User: How does a binder grip a patch made entirely of loops, where small greasy side chains sit among polar groups and exposed backbone? The target is an EfeO-type cupredoxin-like domain-containing protein from unclassified Chloroflexota.

Target sequence: MTIDLVTRNMAFDKTTITVPAGALMTINFDNQDSVPHNFALYTDSSAATSIFVGQTIGKGSLTYKFTAPSTPGSYFFRCDVHPTSMTGTFVVS

Starting minibinder: SEAEKRRIDRAYDTFNKYWVEYQETRIVSRNMSISLRNLFKLVKATRDQRVKSYFRDLLVLLYKKVPDPRFKRQVRYYLKNL

The predicted pose of the binder on its target:
Amino acid sequence: MTIDLVTRNMAFDKTTITVPAGALMTINFDNQDSVPHNFALYTDSSAATSIFVGQTIGKGSLTYKFTAPSTPGSYFFRCDVHPTSMTGTFVVS
Amino acid sequence: SEAEKRRIDRAYDTFNKYWVEYQETRIVSRNMSISLRNLFKLVKATRDQRVKSYFRDLLVLLYKKVPDPRFKRQVRYYLKNL
Repeated sequence: MTIDLVTRNMAFDKTTITVPAGALMTINFDNQDSVPHNFALYTDSSAATSIFVGQTIGKGSLTYKFTAPSTPGSYFFRCDVHPTSMTGTFVVS
Repeated sequence: SEAEKRRIDRAYDTFNKYWVEYQETRIVSRNMSISLRNLFKLVKATRDQRVKSYFRDLLVLLYKKVPDPRFKRQVRYYLKNL
């Protein structure tokens, strides 16, 4: 499953991502800011247990690939550089 | 100002190049250290507290992720003096 994810002006262009359980994910990540960002997925908002941590990049693009959780539910994503201001919900259904 | 924002953006672009290289090599280069210093100088001079806050967040991440003790001392100095 392929998702386009953009960061601009210190924000993700979407704050909810919904995917099938166990989906093979491709995230086309496009950072439009000079300030560096990433995408990182955690089991919950504590960010204690990571599922996927994307490479942090400056302005530019790259592709993240990972397998979505097999258990339906709501998961937490963020930019690890800006963990309180750049967050979202990763819904597995 | 617009000119100040452009200088800060270019300094980020330069630092990011070396930080991407670090993520592959795990070696703190001289250019990584120099570019971070140049970025710090520009951010310290700005009056925009949002710009300072975003850079402080980056410094906290760098302190956590980069084990090189000399680089950690550099980052700690910037956190204290920002």

Model: It has to cover the nonpolar parts while giving buried polar groups hydrogen-bond partners. Here the binder's helix 1 lies along target Ser34 to Pro36, Thr56 and Gly58, while helix 3 meets Met10, Pro36, Val81 and His82. All structures and binding effects are computed, not measured, and may be mistaken.

User: What does L58M do on binder helix 3?

Model: It is predicted to bind more tightly and becomes the baseline. Like leucine, methionine rests against target Pro36 and Val81, perhaps fitting better through its flexibility. Target His82 also trades binder Asp57 for Tyr54.

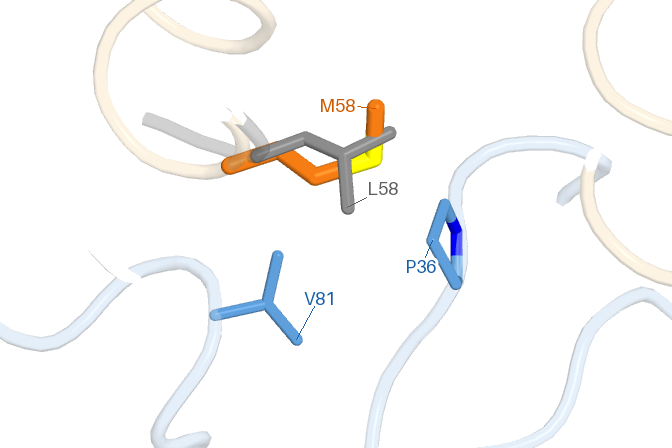
L58M beside target Pro36 and Val81, with the old side chain gray, the new one orange and the target blue. Dashes in these pictures mark polar contacts in a single prediction; the description keeps to bonds found in a majority of the models.

User: And D57S next door?

Model: Computed binding goes down, so Asp57 stays. Aspartate grazes target Val81, His82 and Thr84, and serine only the first two. Binder Trp19 gains Pro36, and these small shifts leave the loss largely unexplained.

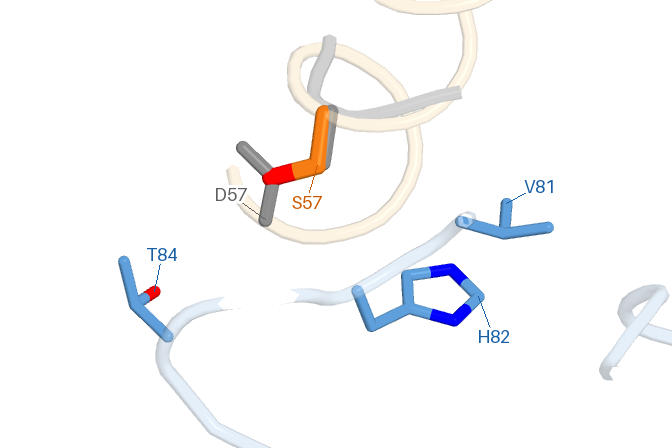
D57S with target Val81, His82 and Thr84.

User: What about Q23Y on helix 1?

Model: That is a large predicted loss. Glutamine hydrogen-bonds to the backbone of target Thr56. Tyrosine still bonds to Thr56 and leans on Gln55, but its rigid ring may be a poor substitute for an amide reaching the backbone.

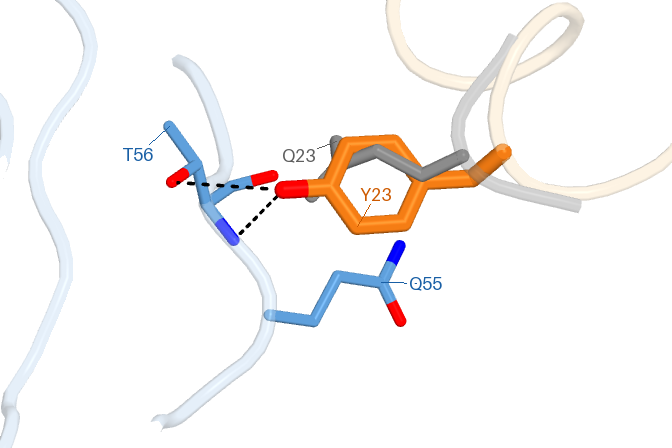
Q23Y with target Gln55 and Thr56.

User: How does Y12F fare on the same helix?

Model: The mutant is predicted to bind far more weakly. Tyr12 covers target Ser34, Val35 and Pro36, whereas the phenylalanine version cannot be placed reliably. Only the hydroxyl is removed, so it seems to matter, though the contacts don't show why.

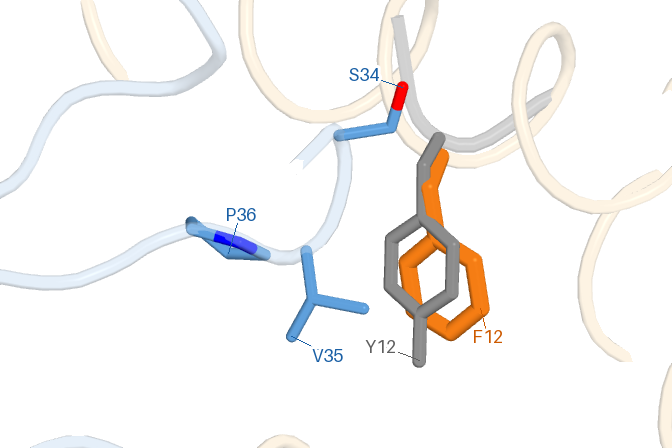
Y12F laid onto the baseline pose, with target Ser34, Val35 and Pro36.

User: And N16Y, one turn along?

Model: It is expected to hurt badly, and the binding pose becomes uncertain. Asn16 hydrogen-bonds to the backbone of target Ser34 and nestles against Pro36 and Gly58. A bulky ring probably cannot do that job in the space.

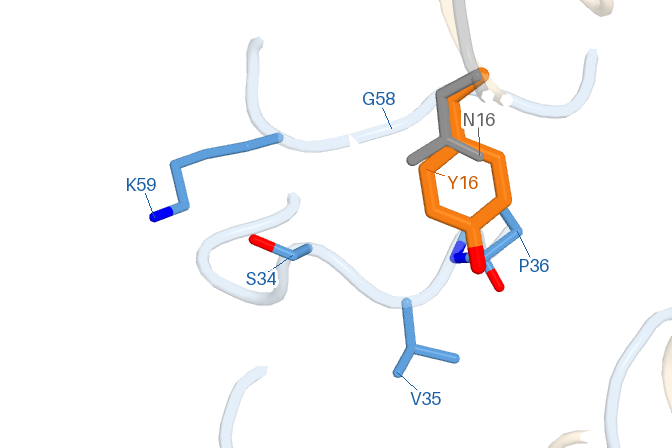
N16Y laid onto the baseline pose, near target Ser34, Pro36 and Gly58.

User: What happens with Y12R/N16K/D57K?

Model: Computed binding falls sharply, with no dependable pose. Long positive side chains replace the ring and amide facing target Ser34 to Pro36, plus the acid near His82. No single swap can be blamed.

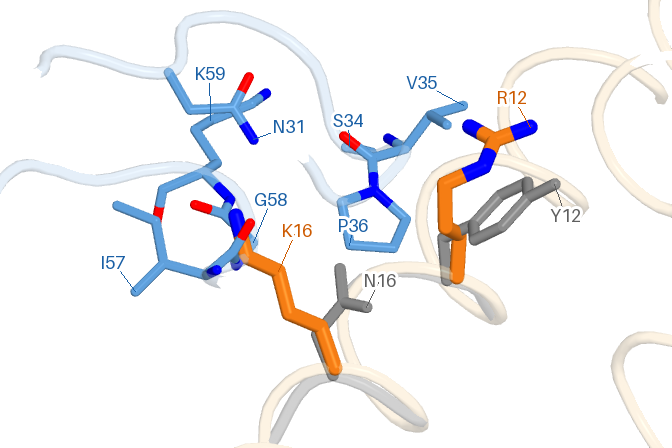
Y12R/N16K laid onto the baseline pose, near target Ser34, Pro36 and Gly58.

User: What does M58I give?

Model: A large predicted loss. Isoleucine still meets target Pro36 and Val81, but binder Leu61 loses target Asp80, and His82 switches from binder Tyr54 to Asp57. Branching next to the backbone may shift how helix 3 sits.

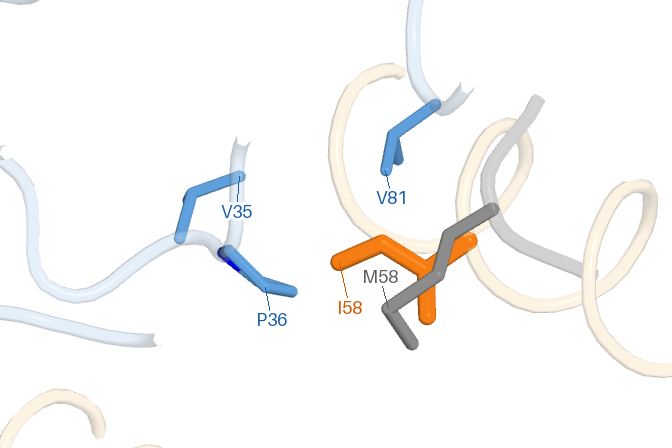
M58I with target Val35, Pro36 and Val81.

User: And V43I on helix 2?

Model: Computed binding is essentially unchanged. Neither side chain has a lasting contact with the target, and Val43 stays.

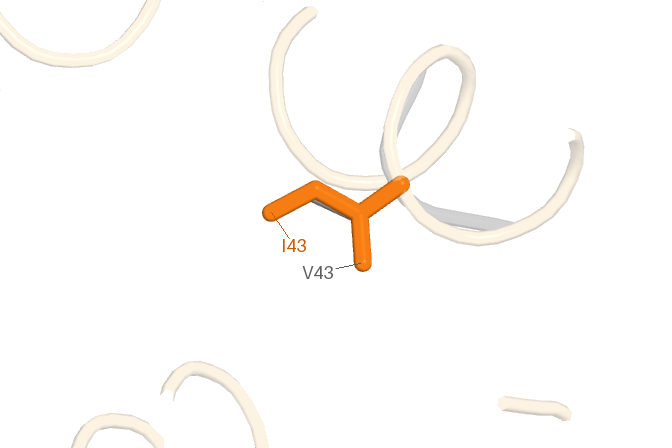
V43I, with no target residue close enough to draw.

User: How about E24G/Y54F/L61K?

Model: This mutant is predicted to bind much more weakly, and its placement is unclear. In the baseline, Glu24 brushes target Gln55, Tyr54 meets Met10 and His82, and Leu61 covers Asp80 and Val81. A helix-loosening glycine, a missing hydroxyl or a charge beside Val81 could each contribute.

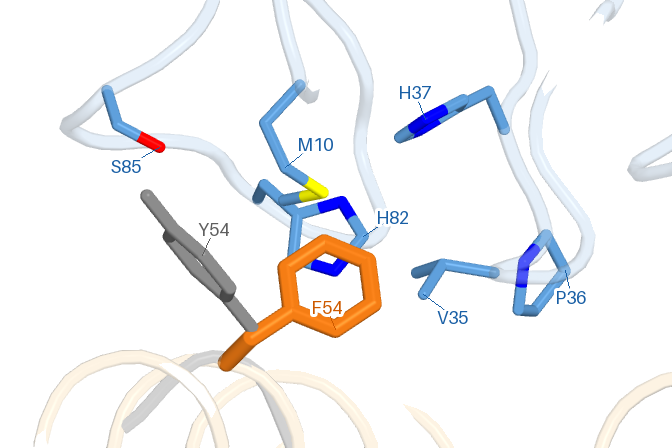
Y54F laid onto the baseline pose, near target Met10 and His82.

User: What is the effect of Q23S?

Model: It is expected to hurt. Serine appears too short for glutamine's bond to the target Thr56 backbone and loses hold of the target. Binder Trp19 gains Pro36, but Leu61 loses Asp80.

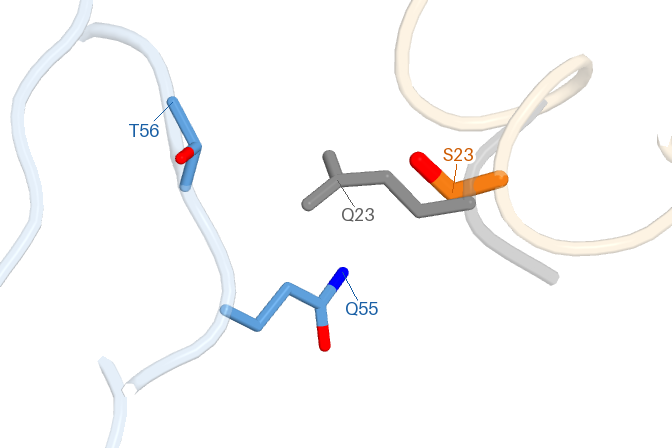
Q23S with target Gln55 and Thr56.

User: And L42A/M58L/L61Y?

Model: Computed binding goes up, making this the baseline. Tyr61 keeps leucine's contacts with target Asp80 and Val81 and adds a hydrogen bond to Thr56. Leu58 still meets Pro36 and Val81, target His82 returns from binder Tyr54 to Asp57, and position 42 on helix 2 stays off the interface. The new bond is a plausible cause, but no mutant isolates it.

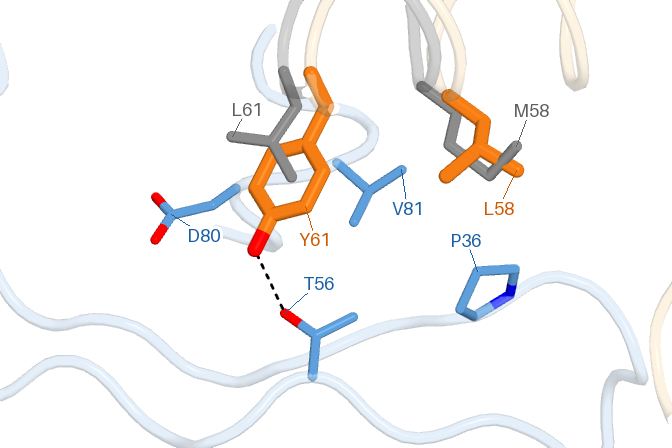
M58L/L61Y with target Pro36, Thr56, Asp80 and Val81.

User: What does W19L do on helix 1?

Model: It brings a predicted gain and is carried forward. Tryptophan only skims target Thr56, whereas leucine sits against Pro36. Binder Val20 now reaches Ile57 and Gln23 settles against Thr56, suggesting that the smaller side chain lets the helix lie closer.

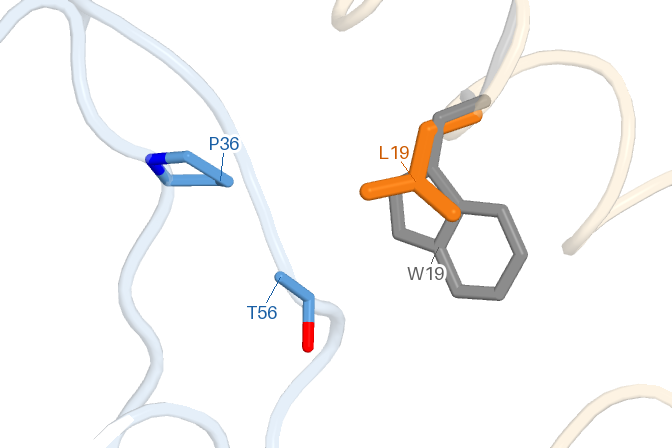
W19L with target Pro36 and Thr56.

User: How does Y12L/N16K/D57E fare?

Model: Computed binding drops steeply, and no reliable pose emerges. The swaps remove the ring over target Ser34 to Pro36 and the amide bonded to Ser34's backbone, and lengthen the acid at His82. Their effects cannot be separated.

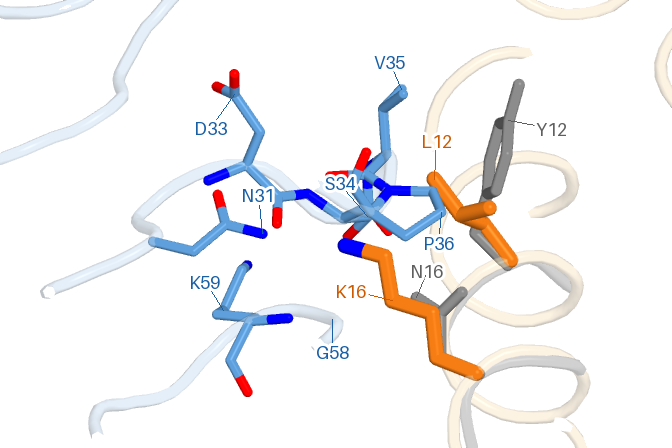
Y12L/N16K laid onto the baseline pose, near target Ser34, Pro36 and Gly58.

User: What about L19K?

Model: It is expected to hurt greatly. Lysine lies against target Thr56 instead of Pro36. Binder Asn16 loses Pro36, Val20 loses Ile57, and Gln23 shifts to bond with Gln55. A long, charged side chain seems to disrupt the nonpolar fit.

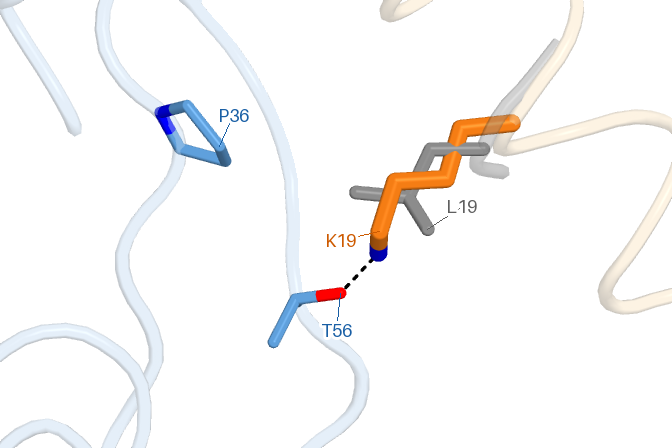
L19K with target Pro36 and Thr56.

User: And L58Y?

Model: That mutant is predicted to bind far more weakly. Tyrosine keeps target Pro36 and Val81, but binder Asn16 and Leu19 lose Pro36, and Val20 loses Ile57. The ring may wedge helix 1 away.

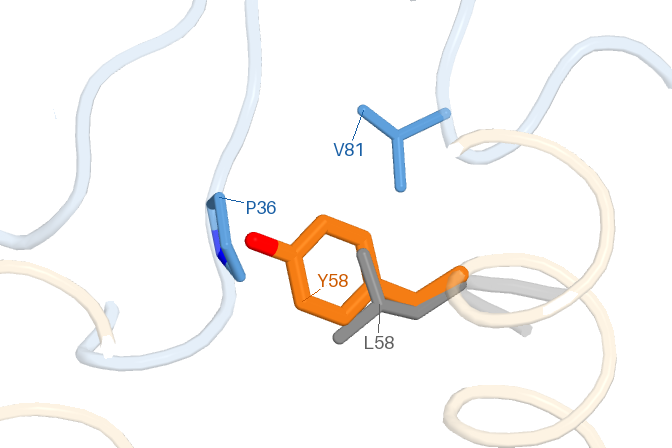
L58Y with target Pro36 and Val81.

User: What does A3E do near the binder's N terminus?

Model: It makes little predicted difference and is not kept. Neither residue engages the target.

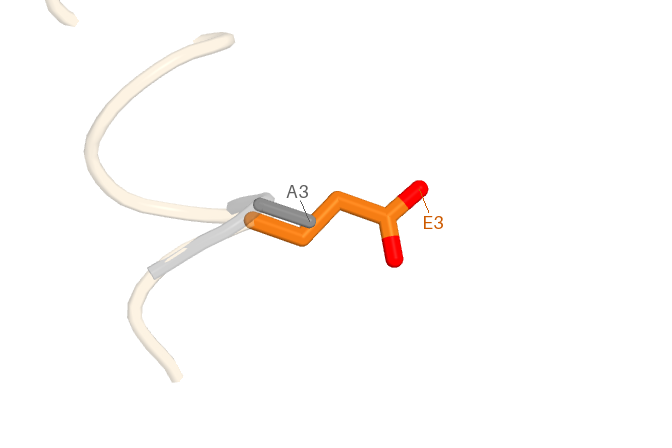
A3E, with no target residue near enough to show.

User: How about D9N/L19N/Y61R?

Model: The predicted loss is large, and the pose is unresolved. Asp9 loses its charge beside target Ser34, the leucine at Pro36 turns polar, and arginine replaces the ring spanning Thr56, Asp80 and Val81. Lost nonpolar cover is a likely cause, but the swaps come together.

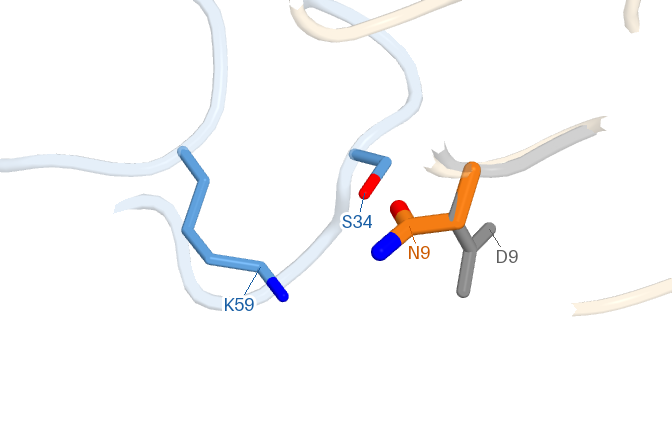
D9N laid onto the baseline pose, with target Ser34 and Lys59.

User: And D9S?

Model: Computed binding holds about level, and Asp9 stays. Aspartate rests against target Ser34 while serine only brushes it, so this contact seems to contribute little.

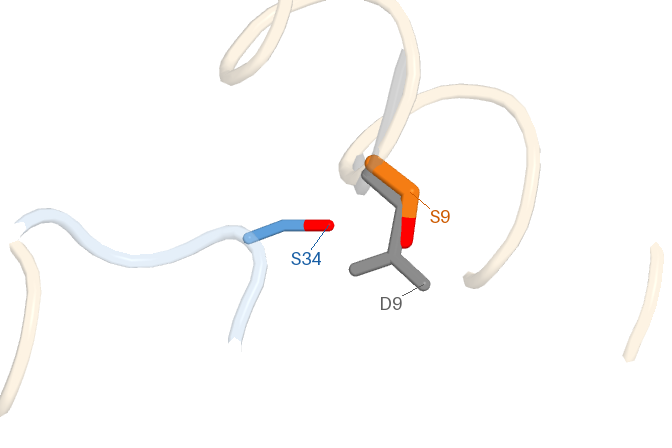
D9S with target Ser34.

User: What about R37L on helix 2?

Model: No real change is predicted, so Arg37 stays. Neither side chain makes a persistent target contact.

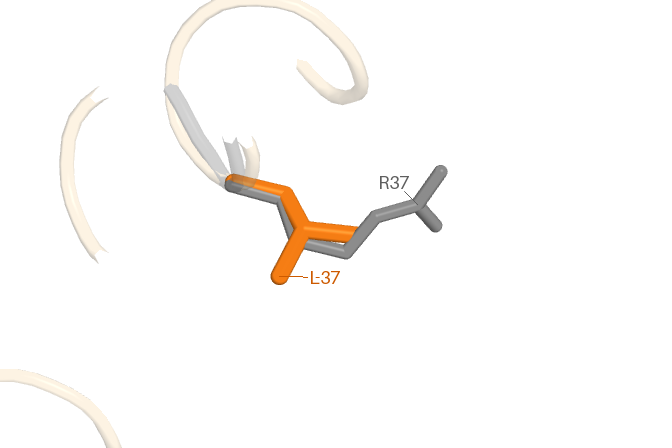
R37L, with no target residue within drawing range.

User: Which design comes out best overall?

Model: The one carrying W19L/L42A/L61Y, with position 58 back at leucine. It is predicted to bind far more tightly than the start, with a confidently modelled interface.

Final sequence: SEAEKRRIDRAYDTFNKYLVEYQETRIVSRNMSISLRNLFKAVKATRDQRVKSYFRDLLVYLYKKVPDPRFKRQVRYYLKNL

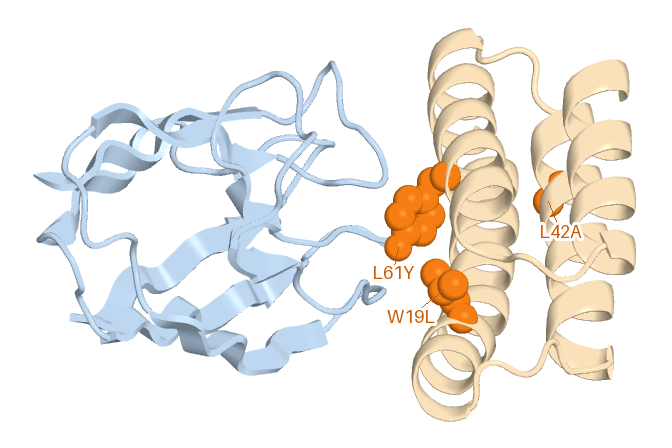
The final complex, with the target pale blue, the binder pale orange and side chains that differ from the start as orange spheres.

User: So what does this target want from a binder?

Model: The predictions favor close nonpolar cover of target Pro36 and Val81, flanked by hydrogen bonds to Ser34 and Thr56. On binder helix 1, that means Tyr12 with its hydroxyl, the amides of Asn16 and Gln23 reaching target backbone, and a compact Leu19, which seems to let Val20 meet Ile57. On helix 3, they favor leucine or methionine at 58, Asp57 over serine, and probably Tyr61 spanning Thr56 and Val81. Binder Asp13 and Tyr54 also meet Ser34 and Met10, but neither is varied alone.

They disfavor tyrosine at 16, 23 or 58, phenylalanine at 12, serine at 23, isoleucine at 58 and lysine at 19. The single swaps at 3, 9, 37 and 43 leave computed binding about the same.